Mutating a nanobody against Immunity protein 50

The target is Immunity protein 50 from an unclassified Pseudomonas, possibly a single domain of it. The site combines strand residues, including Y26, H43, V64, Y87 and V89, with loop residues, including A22 to P24, R45, R47, D86 and D127.

Target sequence: MNVVDMIDGNLFLKKLFPDGLAGPLYLGQFGLAGAGRFSMNIHTRQRPAIEVAKWGIYGKHYDVIVIELLGCGVRNVSIENWINADYAVFDFSKEGQDIRIAASGAEWAFEATVASFNFQRCSTYIDGEPEEH

Starting nanobody: QVQLVESGGGLVQAGGSLRLSCAASESTSSIVVMGWFRQAPGPEREFVATIVWSNGKTYYRNSVKGRFTISRDNAKNTVYLQMNNMKPEDTAVYYCAAEVRSSRRGKLPEIYWGQGTQVTVSS

Backbone model:
């Protein structure tokens, strides 16, 4: 099952990615709020299937799409060595009626079980310039 | 800077197999993912396969799933792409890519590209 199919309110995402999200997804931010609410931003370098006028031309004006999600029903959050955390590839999977979200890197890990999440909006940016490294 | 050295391209008959390799110049502690993209004449560069360096999880373009296998050798900083049952539509320049942790905190891993290796599948 593709992650797009797990996101509520996904009509725009299905227009962008009619075959789903295929490459790695990066967790940019995960935020916890009261009453089991949460936010998350995920980043993809995948080219969209449609042109979005305000974004311009993929590869010239942007090459990253940020997908902003809000959700509910967070339970069982586990974090190891958060001091080492940075952008990481993450996974979605179904666990019964819940969704497991997991990301990890060298010597750190994050996992949460959530009930649902909804698409809010996309934003775009151009990835950093090589000479600035 | 990460430098990527690709090898293994060439000419293969339809239904045949080819194995690409790509060695990275930097240690595994900086590499987040490695993978392969391809570009045929006309179409834009497209995703083929990636592997997450820390845990070995793999991702594939749907059209290659079941035919291509990505693997890694962490000790050699090397990624491999085994391409089986090749089709004429697999003809492209294949680029190795590495996404490396940025020295600037709070930035996506930075992507580095190899020079590309030609793969041609004859019918």
């Amino acid at each position: 099952m593709n992650v797009v199919d797990m996101i509520d309110g996904n009509l725009f995402l299905k227009k962008l990615f009619p075959d789903g999200l295929a490459g790695p997804l990066y967790l940019g931010q995960f935020g916890l709020a009261g009453a089991g609410r949460f936010s998350m931003n995920i980043h993809t370098r995948q080219r969209p299937a449609i042109e979005v006028a305000k974004w311009g031309i993929y590869g010239k004006h942007y090459d990253v799409i940020v997908i902003e999600l809000l959700g509910c029903g967070v339970r069982n959050v586990s974090i190891e060595n958060w001091i080492n955390a940075d952008y990481a590839v993450f996974d979605f999977s179904k666990e019964g009626q819940d969704i497991r979200i997991a990301a990890s890197g060298a010597e750190w890990a994050f996992e949460a079980t959530v009930a649902s999440f909804n698409f809010q909006r996309c934003s775009t940016y151009i990835d950093g310039e090589p000479e600035e490294h | 800077q990460v430098q990527l050295v690709e090898s293994g391209g060439g000419l293969v008959q339809a239904g045949g197999s080819l194995r690409l390799s790509c060695a990275a110049s930097e240690s595994t502690s900086s590499i987040v993912v490695m993978g392969w993209f391809r570009q045929a004449p006309g179409p834009e560069r497209e995703f083929v396969a990636t592997i997450v360096w820390s845990n070995g999880k793999t991702y594939y373009r749907n059209s290659v799933k079941g035919r291509f296998t990505i693997s890694r050798d962490n000790a050699k900083n090397t990624v491999y792409l085994q391409m089986n049952n090749m089709k004429p539509e697999d003809t492209a320049v294949y680029y190795c890519a590495a996404e490396v942790r940025s020295s600037r905190r709070g930035k996506l891993p930075e992507i580095y590209w190899g020079q590309g290796t030609q793969v041609t599948v004859s019918s």

Numbering is sequential along each chain, with no antibody scheme applied. All structures and binding effects here come from computation, not measurement. Every mutation is in the binder and is made on the reference, the best design so far.

1. Q: L108V alters a CDR3 leucine nestled against target Y26, H43, R45, V64 and Y87. Does it help or hurt predicted binding? A: It hurts greatly, and the variant cannot be placed reliably on the target. Valine is one carbon shorter and may not reach across this largely hydrophobic pocket.

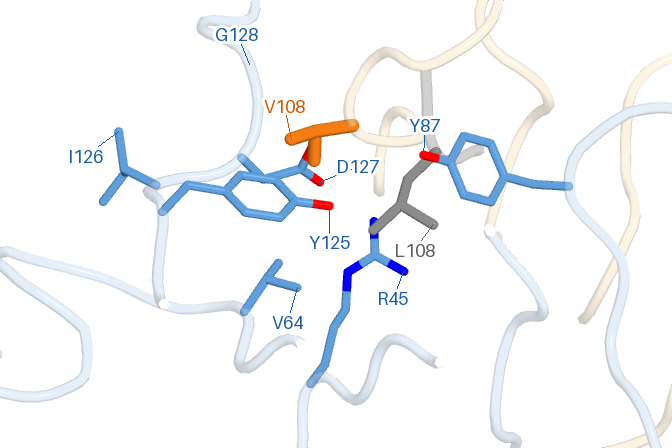
L108V overlaid on the reference pose near target R45, V64 and Y87, with the old side chain gray, the new one orange and target residues blue. Here and below, any dashes link polar atoms that lie close in one sampled model; the discussion ignores those that don't recur across predictions.

2. Q: S54M changes a CDR2 serine touching target G105, while L108I changes the same pocket leucine. Is the binder predicted to be stickier? A: Yes, stickier, and this becomes the reference. Both new residues keep their predecessors' contacts, and binder I111 now meets target R45. Isoleucine retains leucine's bulk and may fit better, but neither mutation can be credited alone.

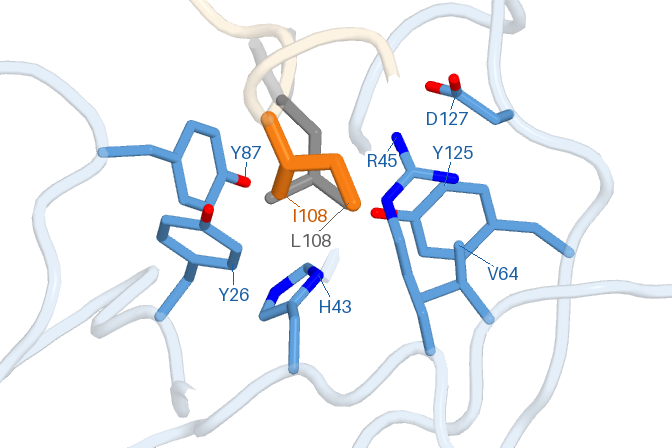
L108I among target Y26, H43, R45, V64 and Y87.

3. Q: Y59V replaces a CDR2 tyrosine that now only grazes target A22, V89, F90 and D91. Does it reduce predicted affinity? A: Yes, affinity seems to decrease. Valine rests against target A22, while binder I108 loses target R45, V64 and Y87. The broad ring may help hold the binder in an orientation that seats CDR3.

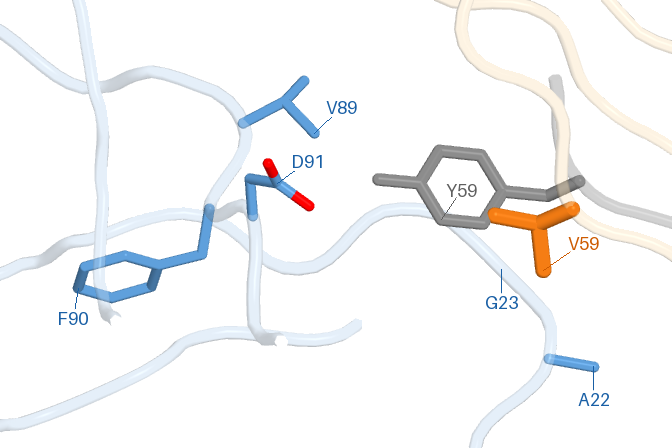
Y59V near target A22, G23, V89 and D91.

4. Q: E99S changes a CDR3 glutamate that lies against target Y26, hydrogen-bonds to it and forms a salt bridge with target R45. Which should bind more tightly in the model, variant or reference? A: The reference, by far. No dependable complex emerges for the variant. Serine probably lacks both the reach and the charge to engage these partners.

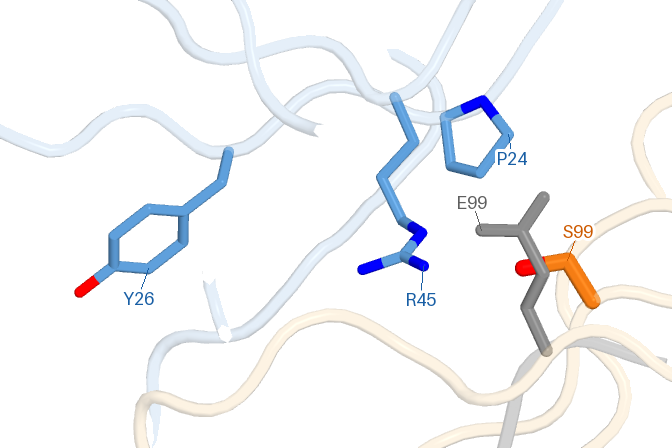
E99S beside target P24, Y26 and R45.

5. Q: I111R replaces a CDR3 isoleucine resting against target R45. Is the variant predicted to lose affinity? A: No, it gains affinity and becomes the reference. Arginine keeps the contact despite the like charges, and binder Y112 reaches target P130. However, binder F47 leaves target G23, and binder E99 loses its salt bridge. Arginines can stack on each other, but these contacts do not clearly explain the gain.

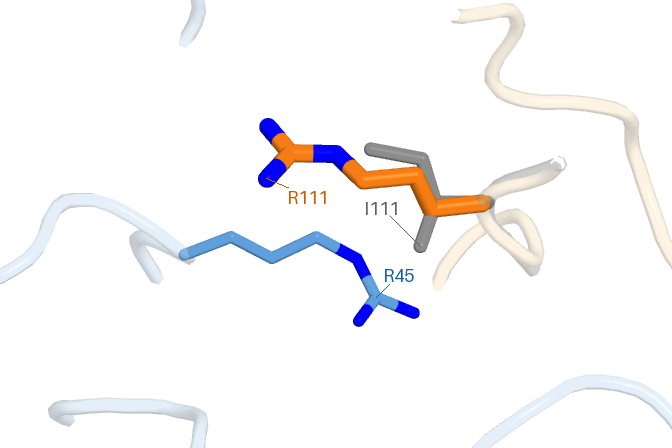
I111R next to target R45.

6. Q: T50N changes a CDR2 threonine that skims target A22, G23 and P24. Is it a predicted upgrade for binding? A: No, it is a sideways move, and T50 stays. Asparagine brushes target G23 and P24. Binder R105 gains target D86, while binder Y112 loses target P130. Either small polar residue seems adequate at such a marginal contact.

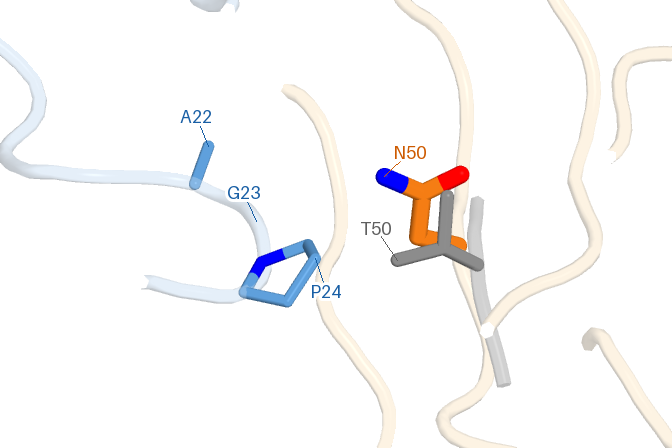
T50N facing target A22, G23 and P24.

7. Q: E110P replaces a CDR3 glutamate touching target P130. Does it help or hurt predicted binding? A: It helps, and is carried forward. Proline only grazes target R45 and D127, but binder E99 regains its salt bridge, binder R105 meets target D86, and binder I108 adds target D127. Proline may stiffen the loop in a useful shape, and it also removes a negative charge near target D127.

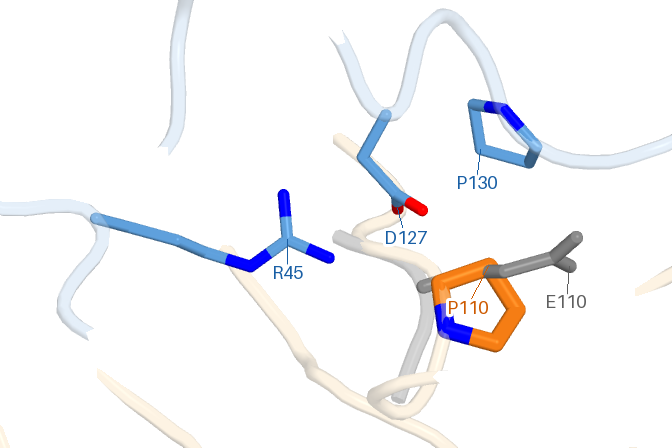
E110P near target R45, D127 and P130.

8. Q: R111M replaces the arginine lying against target R45 with an uncharged chain. Is the binder expected to be stickier? A: No, less sticky. Methionine keeps that contact and binder E99 settles against target Y26, but binder V52 loses target V89. Removing the apparent repulsion brings no net benefit, suggesting that arginine offers something beyond a long side chain.

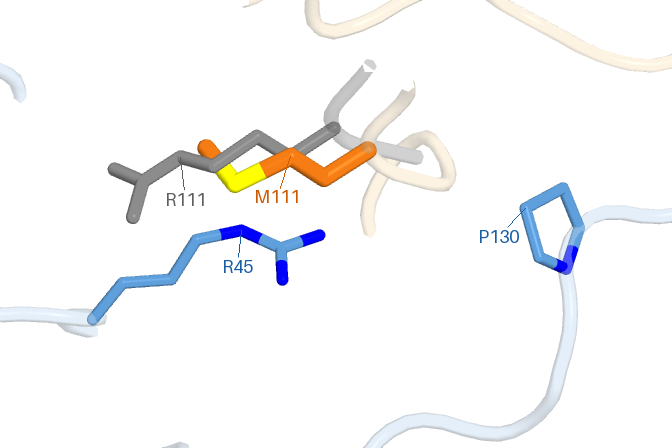
R111M beside target R45 and P130.

9. Q: R101Y changes a CDR3 arginine that hydrogen-bonds to the backbone of target Y87. Does it reduce predicted affinity? A: No, affinity seems steady, and R101 stays. Tyrosine preserves the bond and also leans on target Y87, while binder R105 loses its packing with target N84 and D86. The gain and losses may cancel.

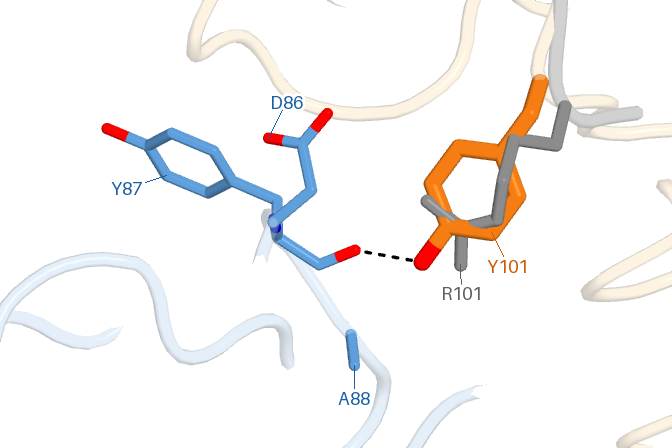
R101Y alongside target D86, Y87 and A88.

10. Q: N55E changes a CDR2 asparagine grazing target D91. P109F changes a CDR3 proline that touches target Y26 and makes a backbone hydrogen bond to target R45. Which is predicted to bind more tightly, variant or reference? A: The reference, by a wide margin. E55 has no lasting contact, while F109 keeps proline's interactions and adds target Y87 and A88. Binder K107 and I108 gain interactions with target D127, but binder V32 loses target Y26, and binder R105 loses target I83 and N84. Repulsion from target D91 or a reshaped CDR3 could be responsible; the pair cannot be separated.

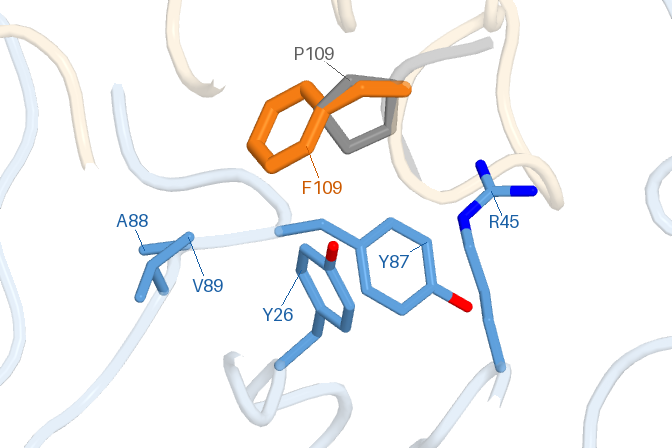
P109F among target Y26, R45, Y87 and A88.

11. Q: I108L restores leucine to the pocket, where isoleucine also reaches target D127, and R111L replaces the arginine against target R45. Does the variant lose predicted affinity? A: Yes, a great deal is lost. L108 keeps the pocket contacts except target D127, and L111 still touches target R45. Binder E99 gains packing with target Y26, but binder R105 leaves target I83 and N84. The loss is consistent with variants 2 and 8, although each mutation's share is unknown.

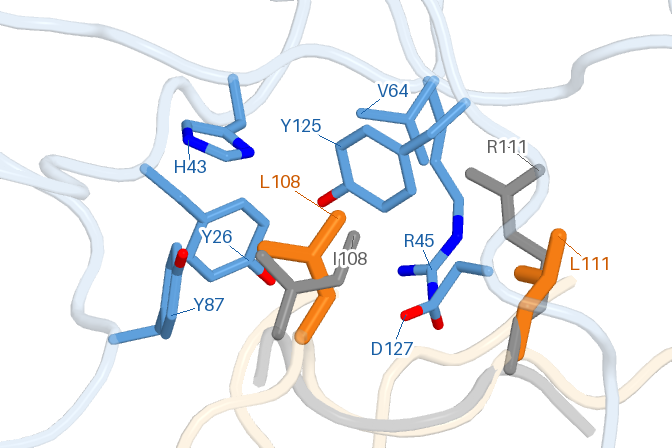
I108L and R111L with target Y26, H43, R45, V64, Y87 and D127.

12. Q: V33F enlarges a CDR1 valine touching target P24, and R111E reverses the charge beside target R45. Is this a predicted upgrade for binding? A: No, it is a steep downgrade, with no trustworthy binding geometry. Phenylalanine may crowd target P24, or losing arginine may matter more than gaining an opposite charge. Either or both could contribute.

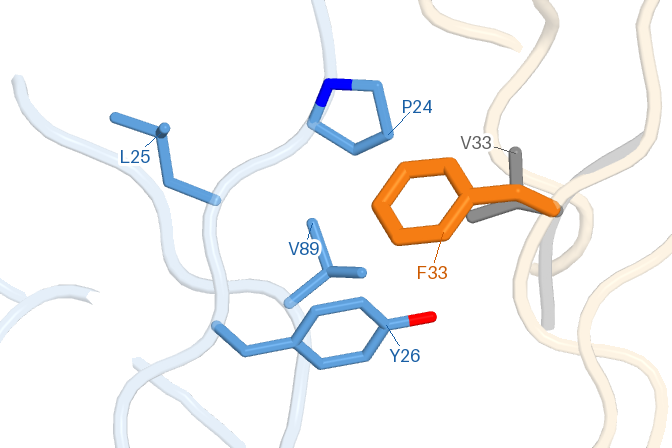
V33F overlaid on the reference pose near target P24, L25, Y26 and V89.

13. Q: E99R replaces the glutamate bonded to target Y26 and R45, while R111Q replaces the arginine against target R45. Does the pair help or hurt predicted binding? A: It hurts severely, and the binder's placement becomes uncertain. E99R puts a positive charge where a salt bridge was, a plausible cause given variant 4, but R111Q may share the blame.

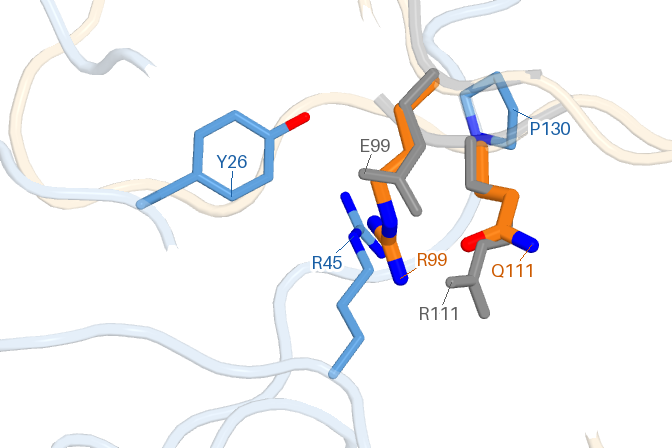
E99R and R111Q overlaid on the reference pose near target Y26, R45 and P130.

14. Q: G106Q adds a side chain to a CDR3 glycine that makes a backbone hydrogen bond to target D86. Is the binder predicted to be stickier? A: No, less sticky. Glutamine merely brushes target D86 and Y87, the bond disappears, and binder R105 loses target I83, N84 and D86. Glycine probably allows a close approach or backbone shape that glutamine cannot.

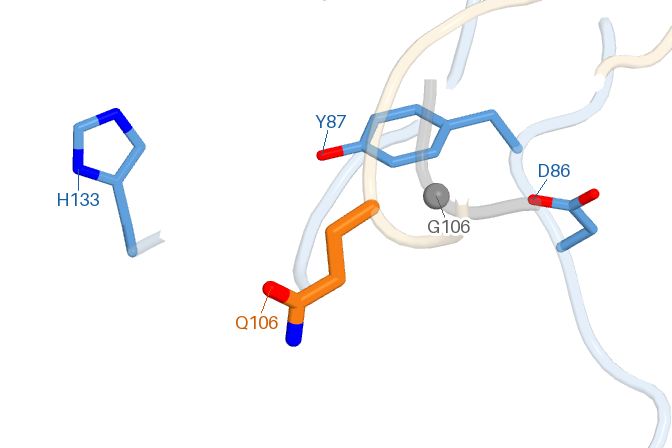
G106Q near target D86, Y87 and H133.

15. Q: Y59I replaces the CDR2 tyrosine, which now covers target A22, G23 and P24. Does it reduce predicted affinity? A: Yes, affinity seems to decrease. Isoleucine touches only target G23, which binder F47 also gains, and binder I108 loses target D127. As with valine, a smaller branched side chain appears to be a poor substitute for the ring.

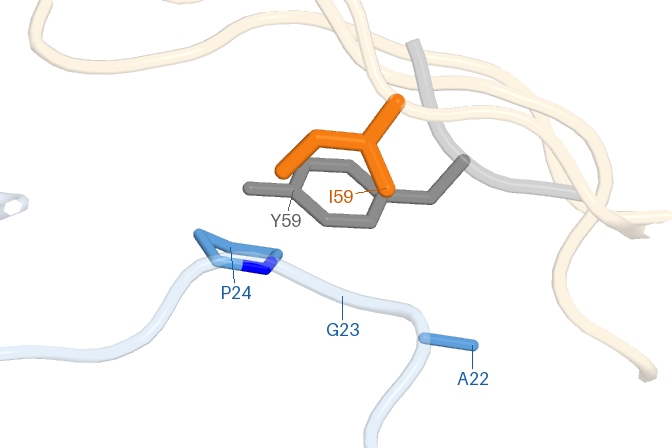
Y59I against target A22, G23 and P24.

The best design is variant 7, carrying S54M, L108I, E110P and I111R. Its complex is confidently modelled, and it is predicted to bind far better than the starting nanobody.

Final sequence: QVQLVESGGGLVQAGGSLRLSCAASESTSSIVVMGWFRQAPGPEREFVATIVWMNGKTYYRNSVKGRFTISRDNAKNTVYLQMNNMKPEDTAVYYCAAEVRSSRRGKIPPRYWGQGTQVTVSS

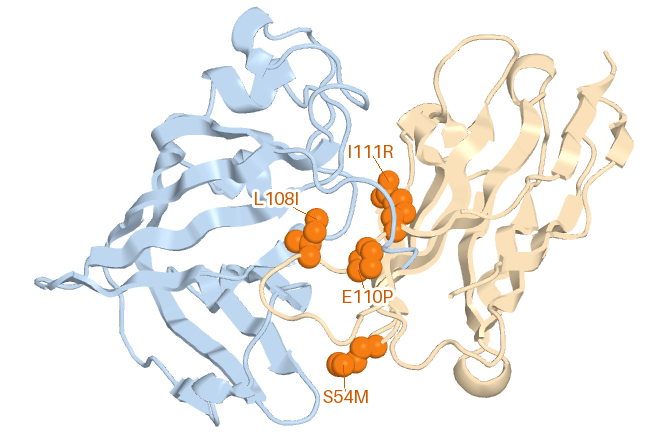
The whole final complex, with the target pale blue, the binder pale orange and side chains that differ from the start as orange spheres.

The predictions favor an interface carried mainly by CDR3 around target Y26 and R45. Binder position 108 wants a hydrophobic side chain larger than valine, with isoleucine in the best design. Position 99 wants glutamate to engage both target residues, and position 111 does best with arginine despite the like charge. Proline is favored over glutamate at 110, and glycine over glutamine at 106, where the loop meets target D86. In CDR2, tyrosine at 59 suits the target's A22 to P24 loop. Positions 50 and 101 each tolerate the one alternative tried, while the value of M54 alone remains unknown.

The predictions argue against shortening binder residues 99 or 108, or putting small branched side chains at 59. Bulky aromatics at 33 and 109, and glutamate at 55, also call for caution, though each appears only in a double mutant.